# Tuning a minibinder against a peptide-methionine (R)-S-oxide reductase

The target is peptide-methionine (R)-S-oxide reductase from Cafeteria roenbergensis: MAADRAAVSASGFDLTPMREEDLAATAERLTPLQRRVNFSGGTEGAFTGASLKETRKGTYVSAVSGVPLFRSDAKFDSGTGWPSFFAPIDPEHVKEVPDRRGGLVRIEVVDAKSGAHLGHRCKDATTPSGQRYCMNSASLRFIPDGEELPVKPVA

The starting design is a minibinder of 76 residues: DEEEEEEEIELNELKSILMDLASEYLYAKAQGDKKEADKLLKQVLKQHKKVKKIMNKLPGLDKMKKYIKKVMKEMQ

Backbone model:
Amino acid sequence: MAADRAAVSASGFDLTPMREEDLAATAERLTPLQRRVNFSGGTEGAFTGASLKETRKGTYVSAVSGVPLFRSDAKFDSGTGWPSFFAPIDPEHVKEVPDRRGGLVRIEVVDAKSGAHLGHRCKDATTPSGQRYCMNSASLRFIPDGEELPVKPVA
Amino acid sequence: DEEEEEEEIELNELKSILMDLASEYLYAKAQGDKKEADKLLKQVLKQHKKVKKIMNKLPGLDKMKKYIKKVMKEMQ
């Protein structure tokens, strides 16, 4: 039957979960670091990620699904050594999951379409939203303004 | 070296946790939530001990050490 209306985000993107064979094909195109981060929940080394020093205007999309996640306008230097954003493009494009590893409660952020691990969100008094999305560059792909996004809205 | 690589991976996870806890603590302080801030401070200090233990074993971490010192100073 037709896809659930909840499968299309408010901004018009198709969030129907990726099929296992499409995830596998994507994984074969990724680097070992990208696979460890996106599919095994790893964290890239602080101060090593390609997106950390990116300053151009553009859109950060999921390296796995291509779904747009963050705008450059929401990016800020948190000093942590990881790319940081204070808000997603569309809150429906990410999913927030409690992470209790190590006995501490954190909020894991995953790509809503693929389930790929992106990073964590915490409260941050210094940002306009009160939030900090601390993301792995290995989970992101930067698309400069003026270039086509890998996926387009369905509506 | 496999042992150093494993410790660097572990350190990244522990530092990530420390940064989030520190941010949560500072947020709680800014909101005037003394009970939450006190709880978070204890977690920050415990996590800092874990990070420092591994960081002291590894060479070439000057940027990370400097940043952690800054964060801990802001906690005082």
């Amino acid at each position: 039957m037709a896809a659930d209306r909840a499968a299309v985000s408010a901004s018009g993107f198709d969030l129907t979960p990726m099929r296992e064979e499409d995830l596998a094909a994507t994984a074969e195109r990724l680097t070992p670091l990208q696979r460890r981060v996106n599919f095994s929940g790893g964290t890239e080394g602080a101060f090593t990620g390609a997106s950390l020093k990116e300053t151009r205007k553009g859109t950060y999309v999921s390296a796995v699904s291509g779904v747009p996640l963050f705008r450059s306008d929401a990016k800020f230097d948190s000093g942590t050594g990881w790319p940081s954003f204070f808000a997603p493009i569309d809150p429906e494009h990410v999913k927030e999951v409690p992470d209790r590893r190590g006995g501490l409660v954190r909020i894991e952020v995953v790509d809503a379409k693929s389930g790929a691990h992106l990073g964590h969100r915490c409260k941050d008094a210094t940002t306009p939203s009160g939030q900090r999305y601390c993301m792995n560059s290995a989970s992101l792909r930067f698309i400069p303004d003026g270039e086509e996004l890998p996926v387009k809205p369905v509506a | 070296d496999e042992e150093e690589e494993e410790e660097e991976i572990e350190l990244n996870e522990l530092k990530s946790i420390l940064m989030d806890l520190a941010s949560e603590y500072l947020y709680a302080k800014a909101q005037g939530d003394k009970k939450e801030a006190d709880k978070l401070l204890k977690q920050v200090l415990k996590q800092h001990k874990k990070v420092k233990k591994i960081m002291n074993k590894l060479p070439g971490l000057d940027k990370m050490k400097k940043y952690i010192k800054k964060v801990m100073k802001e906690m005082q």

The binder has three helices, and the first lies across a site made largely of target loops. Binder Asn12 and Glu13 meet the loop around target Thr43, while binder Lys15, Ser16 and Met19 cover target Thr80 and Trp82. Further along, binder Asp20 forms salt bridges with target Arg106 and Arg132, and binder Ser23, Glu24 and Tyr27 follow the target stretch from Cys122 to Ala125. From the third helix, binder Tyr67 rests against target Gly79 and Thr80.

All structures and binding effects described here come from computation, not from measurement. Each candidate carries mutations in the binder and is compared with the current lead, which at first is the starting design.

Candidate 1. Asn12Gln with Glu13Leu is predicted to be neutral. Gln12 gains a hydrogen bond to the backbone of target Ala46, while Leu13 gives up the glutamate's hydrogen bond to target Thr43 and only grazes the surface. The effects may offset each other, and the starting design remains the lead.

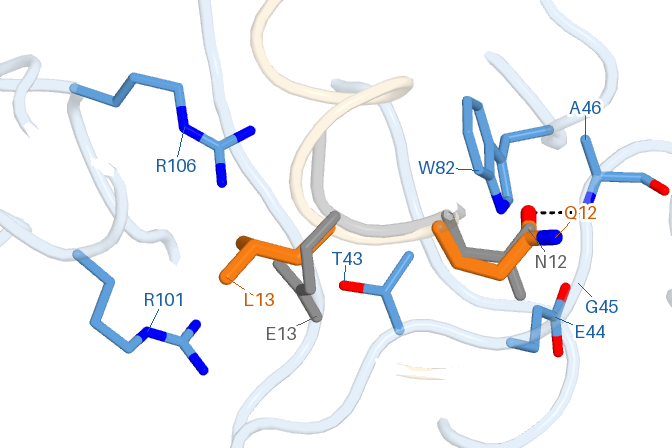
Asn12Gln and Glu13Leu near target Thr43, Glu44, Gly45 and Ala46, with old side chains in gray, new ones in orange and target residues in blue. Here and below, any dashes link polar atoms that lie close in one sampled model; a bond that most other predictions lack is treated as absent in the text.

Candidate 2. With Asn12Trp and Ser23Glu, predicted affinity is lower. The binder sits differently: Trp12 lies against target Arg36 instead of Thr43 and Glu44, and Glu23 trades the serine's backbone bond with target Lys123 for salt bridges to Arg106 and Arg132. The larger side chains may not fit the original arrangement, and new salt bridges alone do not guarantee a gain. Both mutations are dropped.

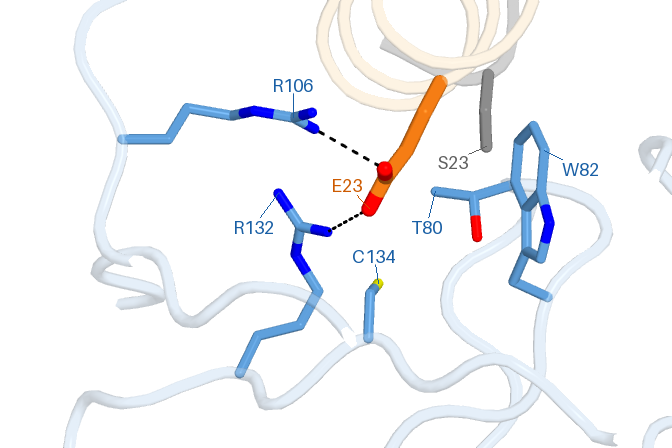
Ser23Glu beside target Trp82, Arg106 and Arg132, with the old binder laid onto the new pose.

Candidate 3. Ile9Arg and Tyr67Lys come out ahead in the prediction. Where the tyrosine only rested on the target, Lys67 hydrogen bonds to the backbone of target Gly79, an interaction that suits a flexible amine. Binder Asn12 also gains bonds to the backbone of target Glu44 and Ala46. Arg9 replaces a packing contact with a positive charge close to target Arg36, which looks unhelpful, but the mutations' effects cannot be separated. Both are carried forward in the new lead.

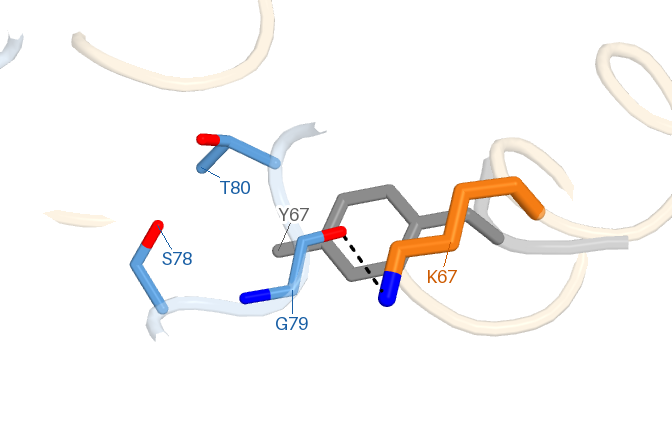
Tyr67Lys next to target Ser78, Gly79 and Thr80.

Candidate 4. Glu13Tyr with Tyr27Ser gives a large predicted loss. Tyr13 leaves target Thr43 for the backbone of Arg101 and Gly102, and binder Asn12 loses its bonds to target Thr43 and Glu44. Ser27 hydrogen bonds to the target backbone from Lys123 to Ala125, but lacks the ring that covered this stretch and Gly130. The new bonds apparently cannot replace what is lost, so the lead stays.

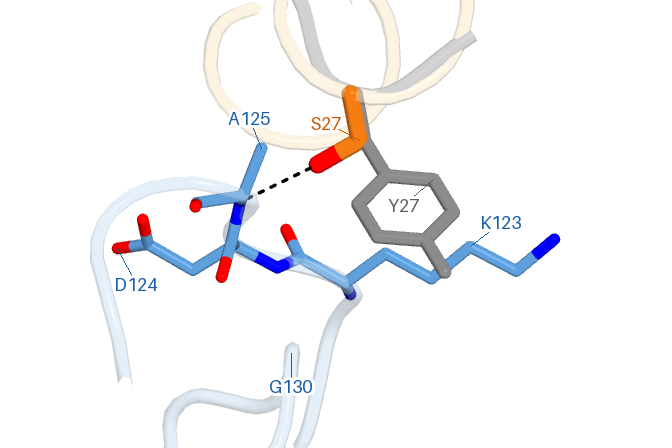
Tyr27Ser with target Lys123, Asp124, Ala125 and Gly130.

Candidate 5. Met19Leu and Leu21Ile leave computed binding about level. Both positions stay hydrophobic and keep their respective target partners, Thr80 and Leu104. Binder Ser23 takes over from residue 19 in bonding to target Arg132, and binder Lys15 loses contact with target Thr80 and Trp82. These shifts seem to add up to little, and neither mutation is kept.

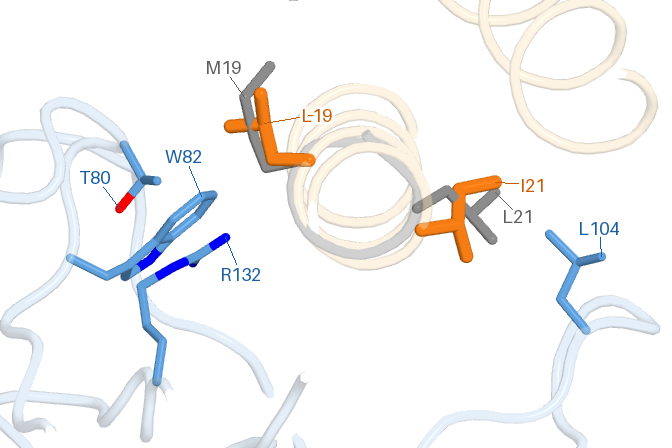
Met19Leu and Leu21Ile among target Thr80, Trp82, Leu104 and Arg132.

Candidate 6. Computed binding goes down sharply with Glu13Pro and Glu24Asp. Pro13 touches target Thr43 without hydrogen bonding, and neighboring binder Asn12 loses its bonds to target Glu44 and Ala46, perhaps because proline distorts the helix. The shorter Asp24 still bonds to the backbone of target Lys123 but no longer lies along Cys122 and Lys123. The pair is discarded.

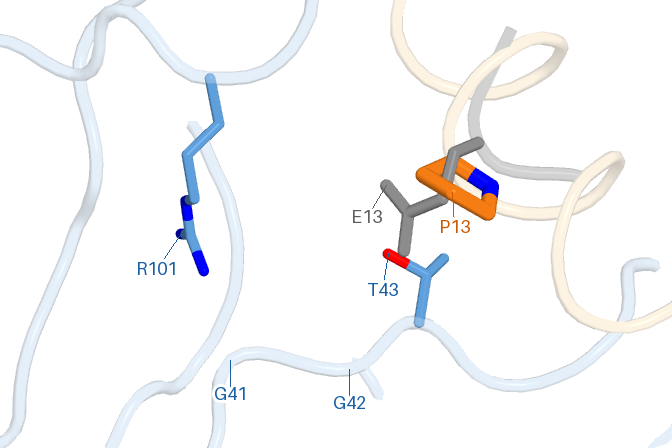
Glu13Pro near target Gly42, Thr43 and Arg101.

Candidate 7. Asp20Tyr with Lys67Arg makes no clear difference to predicted affinity. Tyr20 gives up the salt bridges to target Arg106 and Arg132, but fits against Arg106 and His120 to Cys122 and bonds to the backbone of Ile107 and Arg121, which may compensate. Arg67 keeps the lysine's charge and its bond to target Gly79, and also reaches Ser78. The current lead is retained.

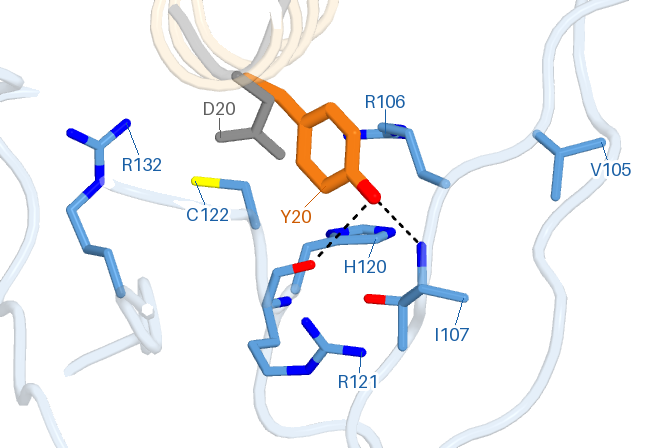
Asp20Tyr among target Arg106, Ile107, His120, Arg121, Cys122 and Arg132.

Candidate 8. Glu24Arg and Tyr27Arg are predicted to be strongly deleterious. The binder cannot be placed reliably, so its new contacts are unknown. Both original residues lie against target Lys123, and added positive charge there may be repelled. Neither arginine is adopted.

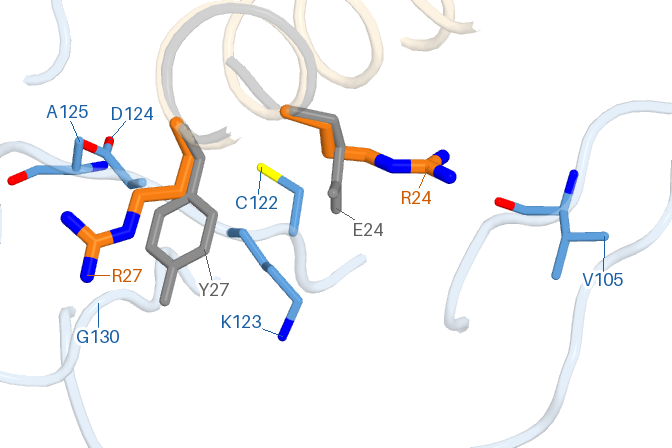
Glu24Arg and Tyr27Arg near target Cys122 to Ala125, with the variant laid onto the earlier design's pose.

Candidate 9. Ile17Gln with Glu24Tyr comes out behind in the prediction. Gln17 still touches target Arg106 and adds Leu104, while Tyr24 keeps the packing on target Cys122 and Lys123 but loses the backbone hydrogen bond. Binder Glu13 gains a salt bridge to target Arg106, yet it and Asn12 lose backbone bonds to the target's Thr43 loop. The lost bonds plausibly outweigh the additions, and the lead is unchanged.

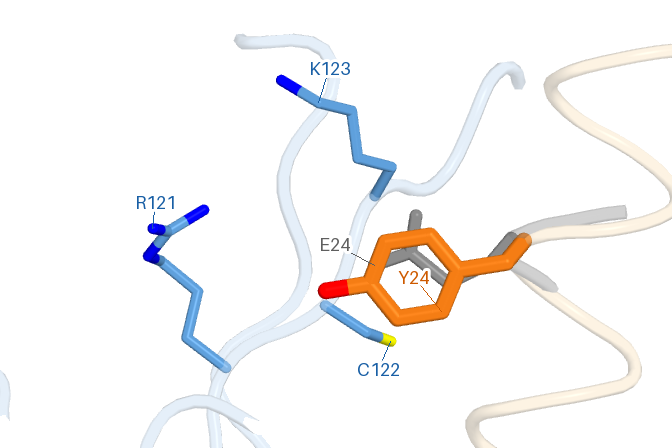
Glu24Tyr against target Arg121, Cys122 and Lys123.

Candidate 10. Predicted affinity is far lower with Asn12Gln and Glu24Arg, and the candidate is set aside. No dependable binding arrangement emerges. Gln12 was tolerated in candidate 1, whereas Arg24 also featured in candidate 8, so suspicion falls on the charge reversal beside target Lys123. However, Asn12 is now bonded to the target backbone and may have become harder to replace.

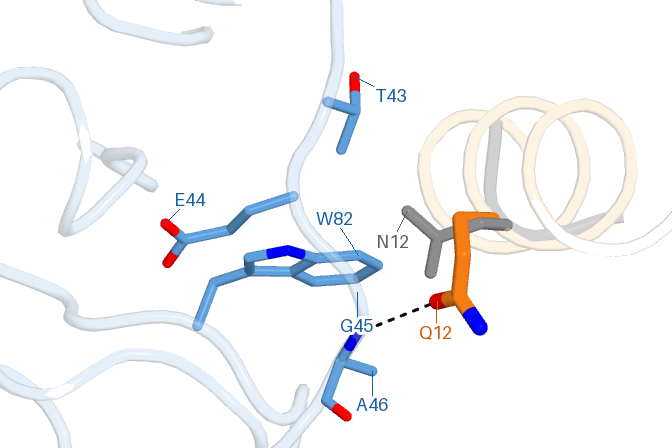
Asn12Gln beside target Thr43, Glu44, Gly45 and Ala46.

Candidate 11. Ile17Glu and Ser23Glu bring a large predicted loss. Ile17 had rested on target Arg106 and Ser23 had bonded to the backbone of target Lys123, but the new placement is too uncertain for contacts to explain the result. Together with candidate 2, this suggests that glutamate suits position 23 poorly. The current lead stands.

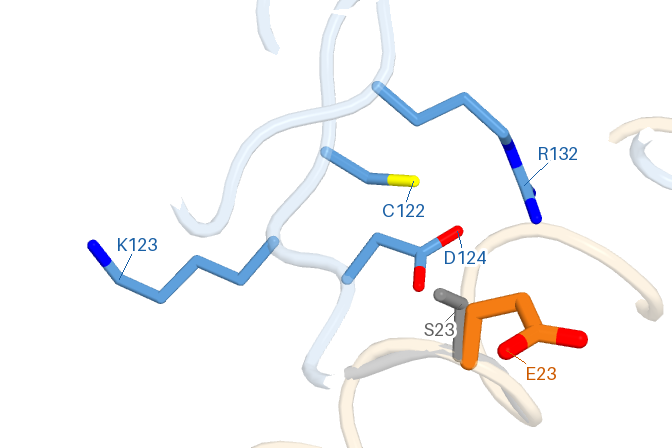
Ser23Glu near target Cys122, Lys123, Asp124 and Arg132, with the variant laid onto the earlier design's pose.

Candidate 12. With Lys15Tyr and Ser23Gly, computed binding goes up greatly. Tyr15 keeps the lysine's contacts with target Ala46 and Trp82 and its bond to the backbone of Thr80, and now also presses against Thr80. A rigid aromatic ring probably fills this patch better than a flexible chain. Gly23 loses the serine's bond to target Lys123 but may ease a close approach. Binder Lys67 gains contacts with target Ser78 and Thr80, while binder Tyr27 slips off target Asp124. The credit belongs to the pair, and both enter the new lead.

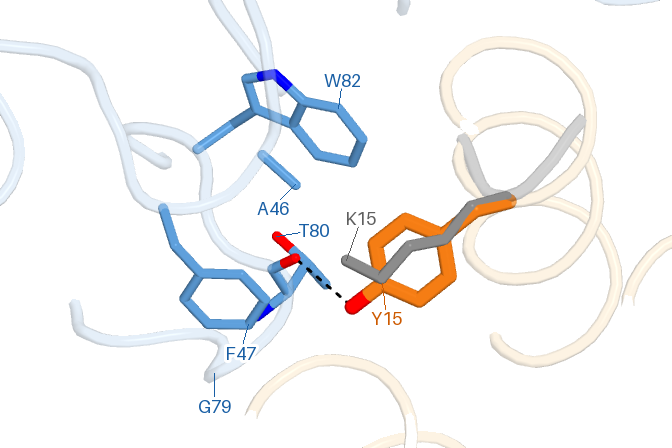
Lys15Tyr with target Ala46, Thr80 and Trp82.

Candidate 13. Leu45Asn and Lys66Ala are neutral in the prediction. These positions, in the second and third helices, make no lasting contact with the target before or after mutation, which likely explains the result. Neither is kept.

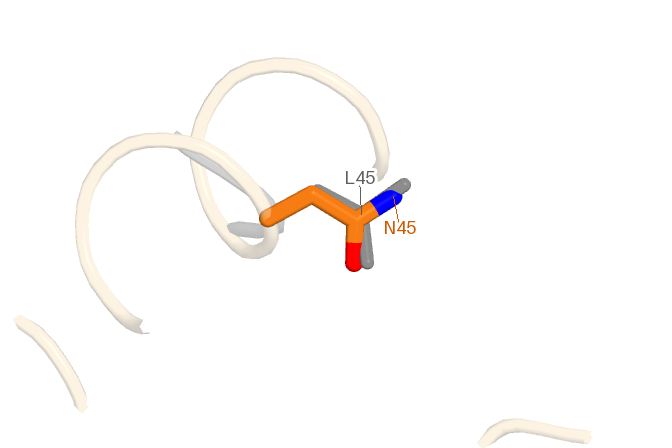
Leu45Asn, with no target residue close enough to be drawn.

Candidate 14. Leu26Gln with Lys66Ala leaves predicted affinity essentially unchanged. Residue 26 is on the binding helix but only brushes target Ala125, whether hydrophobic or polar, and residue 66 again stays out of the interface. The lead remains as it is.

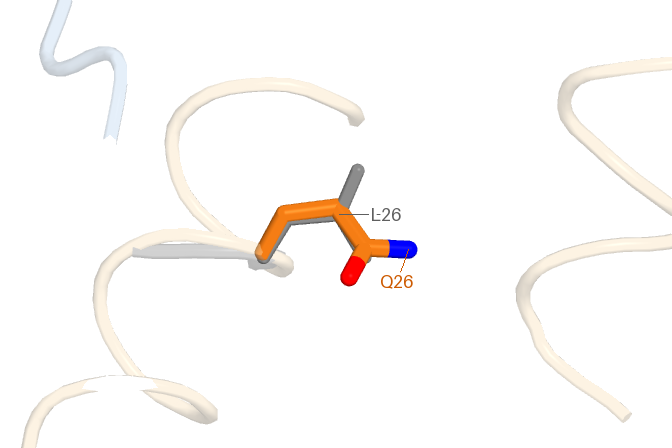
Leu26Gln, with no target residue near enough to show.

Candidate 15. Glu13Val and Tyr15Arg produce a predicted loss. Val13 cannot make the glutamate's hydrogen bonds to target Thr43. Arg15 behaves much like the earlier lysine, keeping the backbone bond to target Thr80 without the ring's packing there. Binder Asn12 and Lys67 also lose bonds to target Ala46 and Ser78, respectively. Either mutation could be responsible, and both are dropped.

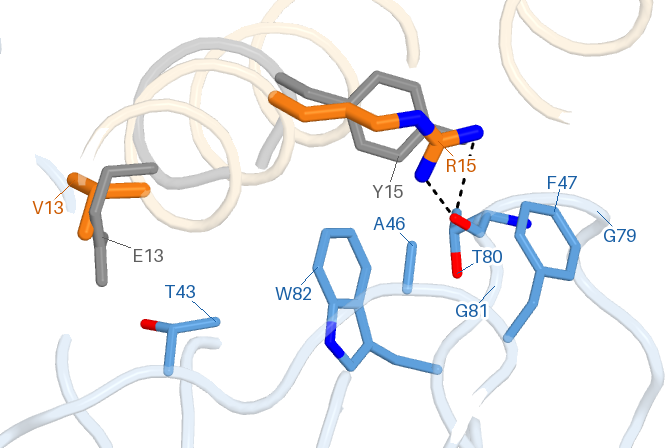
Glu13Val and Tyr15Arg near target Thr43, Ala46, Thr80 and Trp82.

Candidate 16. Combining Leu26Gln with Leu45Asn gives neither a predicted gain nor a loss. Gln26 skims target Ala125 as the leucine did, and residue 45 still has no stable partner on the target. The current lead is kept.

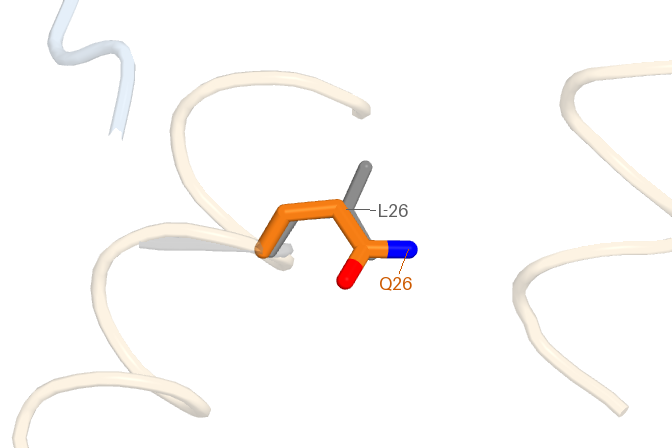
Leu26Gln, with no target residue within drawing distance.

Candidate 17. Computed binding holds steady with Met55Ile and Gln76Asn. Neither position, one in the second helix and one at the chain's end, engages the target. Binder Asp20 loses its salt bridge to target Arg132 at no evident cost. The mutations are not carried forward.

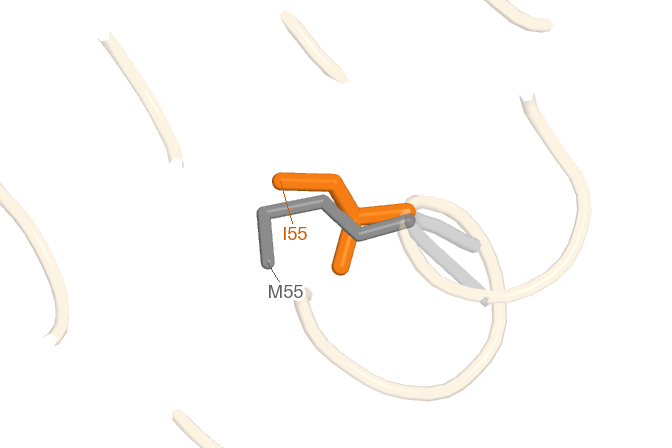
Met55Ile, with no target residue close enough to appear.

The best design overall is candidate 12, which carries Ile9Arg, Lys15Tyr, Ser23Gly and Tyr67Lys. Its predicted affinity is far higher than that of the starting design, and its interface is modelled with confidence.

Its sequence is: DEEEEEEERELNELYSILMDLAGEYLYAKAQGDKKEADKLLKQVLKQHKKVKKIMNKLPGLDKMKKKIKKVMKEMQ

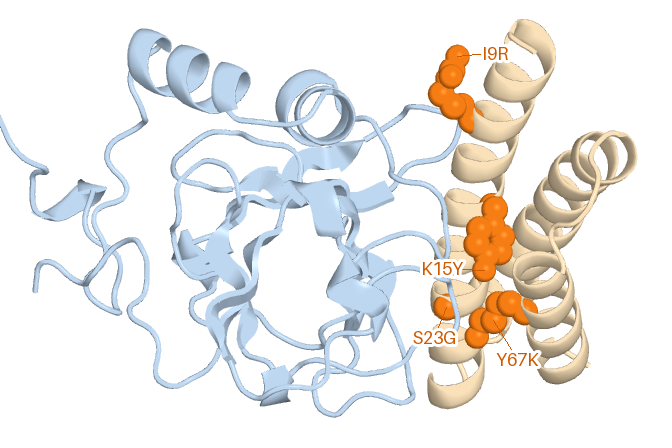
The final complex, with the target in pale blue, the binder in pale orange and the side chains that differ from the start as orange spheres.

What this target wants must be inferred from paired mutations, but the predictions favor a helix that hydrogen bonds to exposed loop backbone and covers the surface beside it. Binder Asn12 and Glu13 supply polar groups for the target's Thr43 loop, and several losses coincide with broken bonds there. The gains come with an aromatic Tyr15 against target Ala46, Thr80 and Trp82 alongside a tiny Gly23, and with Lys67 at the target's Gly79 loop alongside Arg9. Arginine also appears acceptable as the donor at position 67.

Elsewhere, the favored binder keeps Ser16 and Ile17 against target Arg106, hydrophobic side chains at 19 and 21, and Glu24 and Tyr27 around target Lys123. Binder Asp20 pairs with the target's arginines, although a well-packed tyrosine seems a workable alternative. The predictions argue against glutamate at 23, proline at 13, removing the ring at 27 and replacing Glu24, especially with arginine. Mutations at binder positions 26, 45, 55, 66 and 76, at or beyond the edge of the interface, offer no predicted benefit.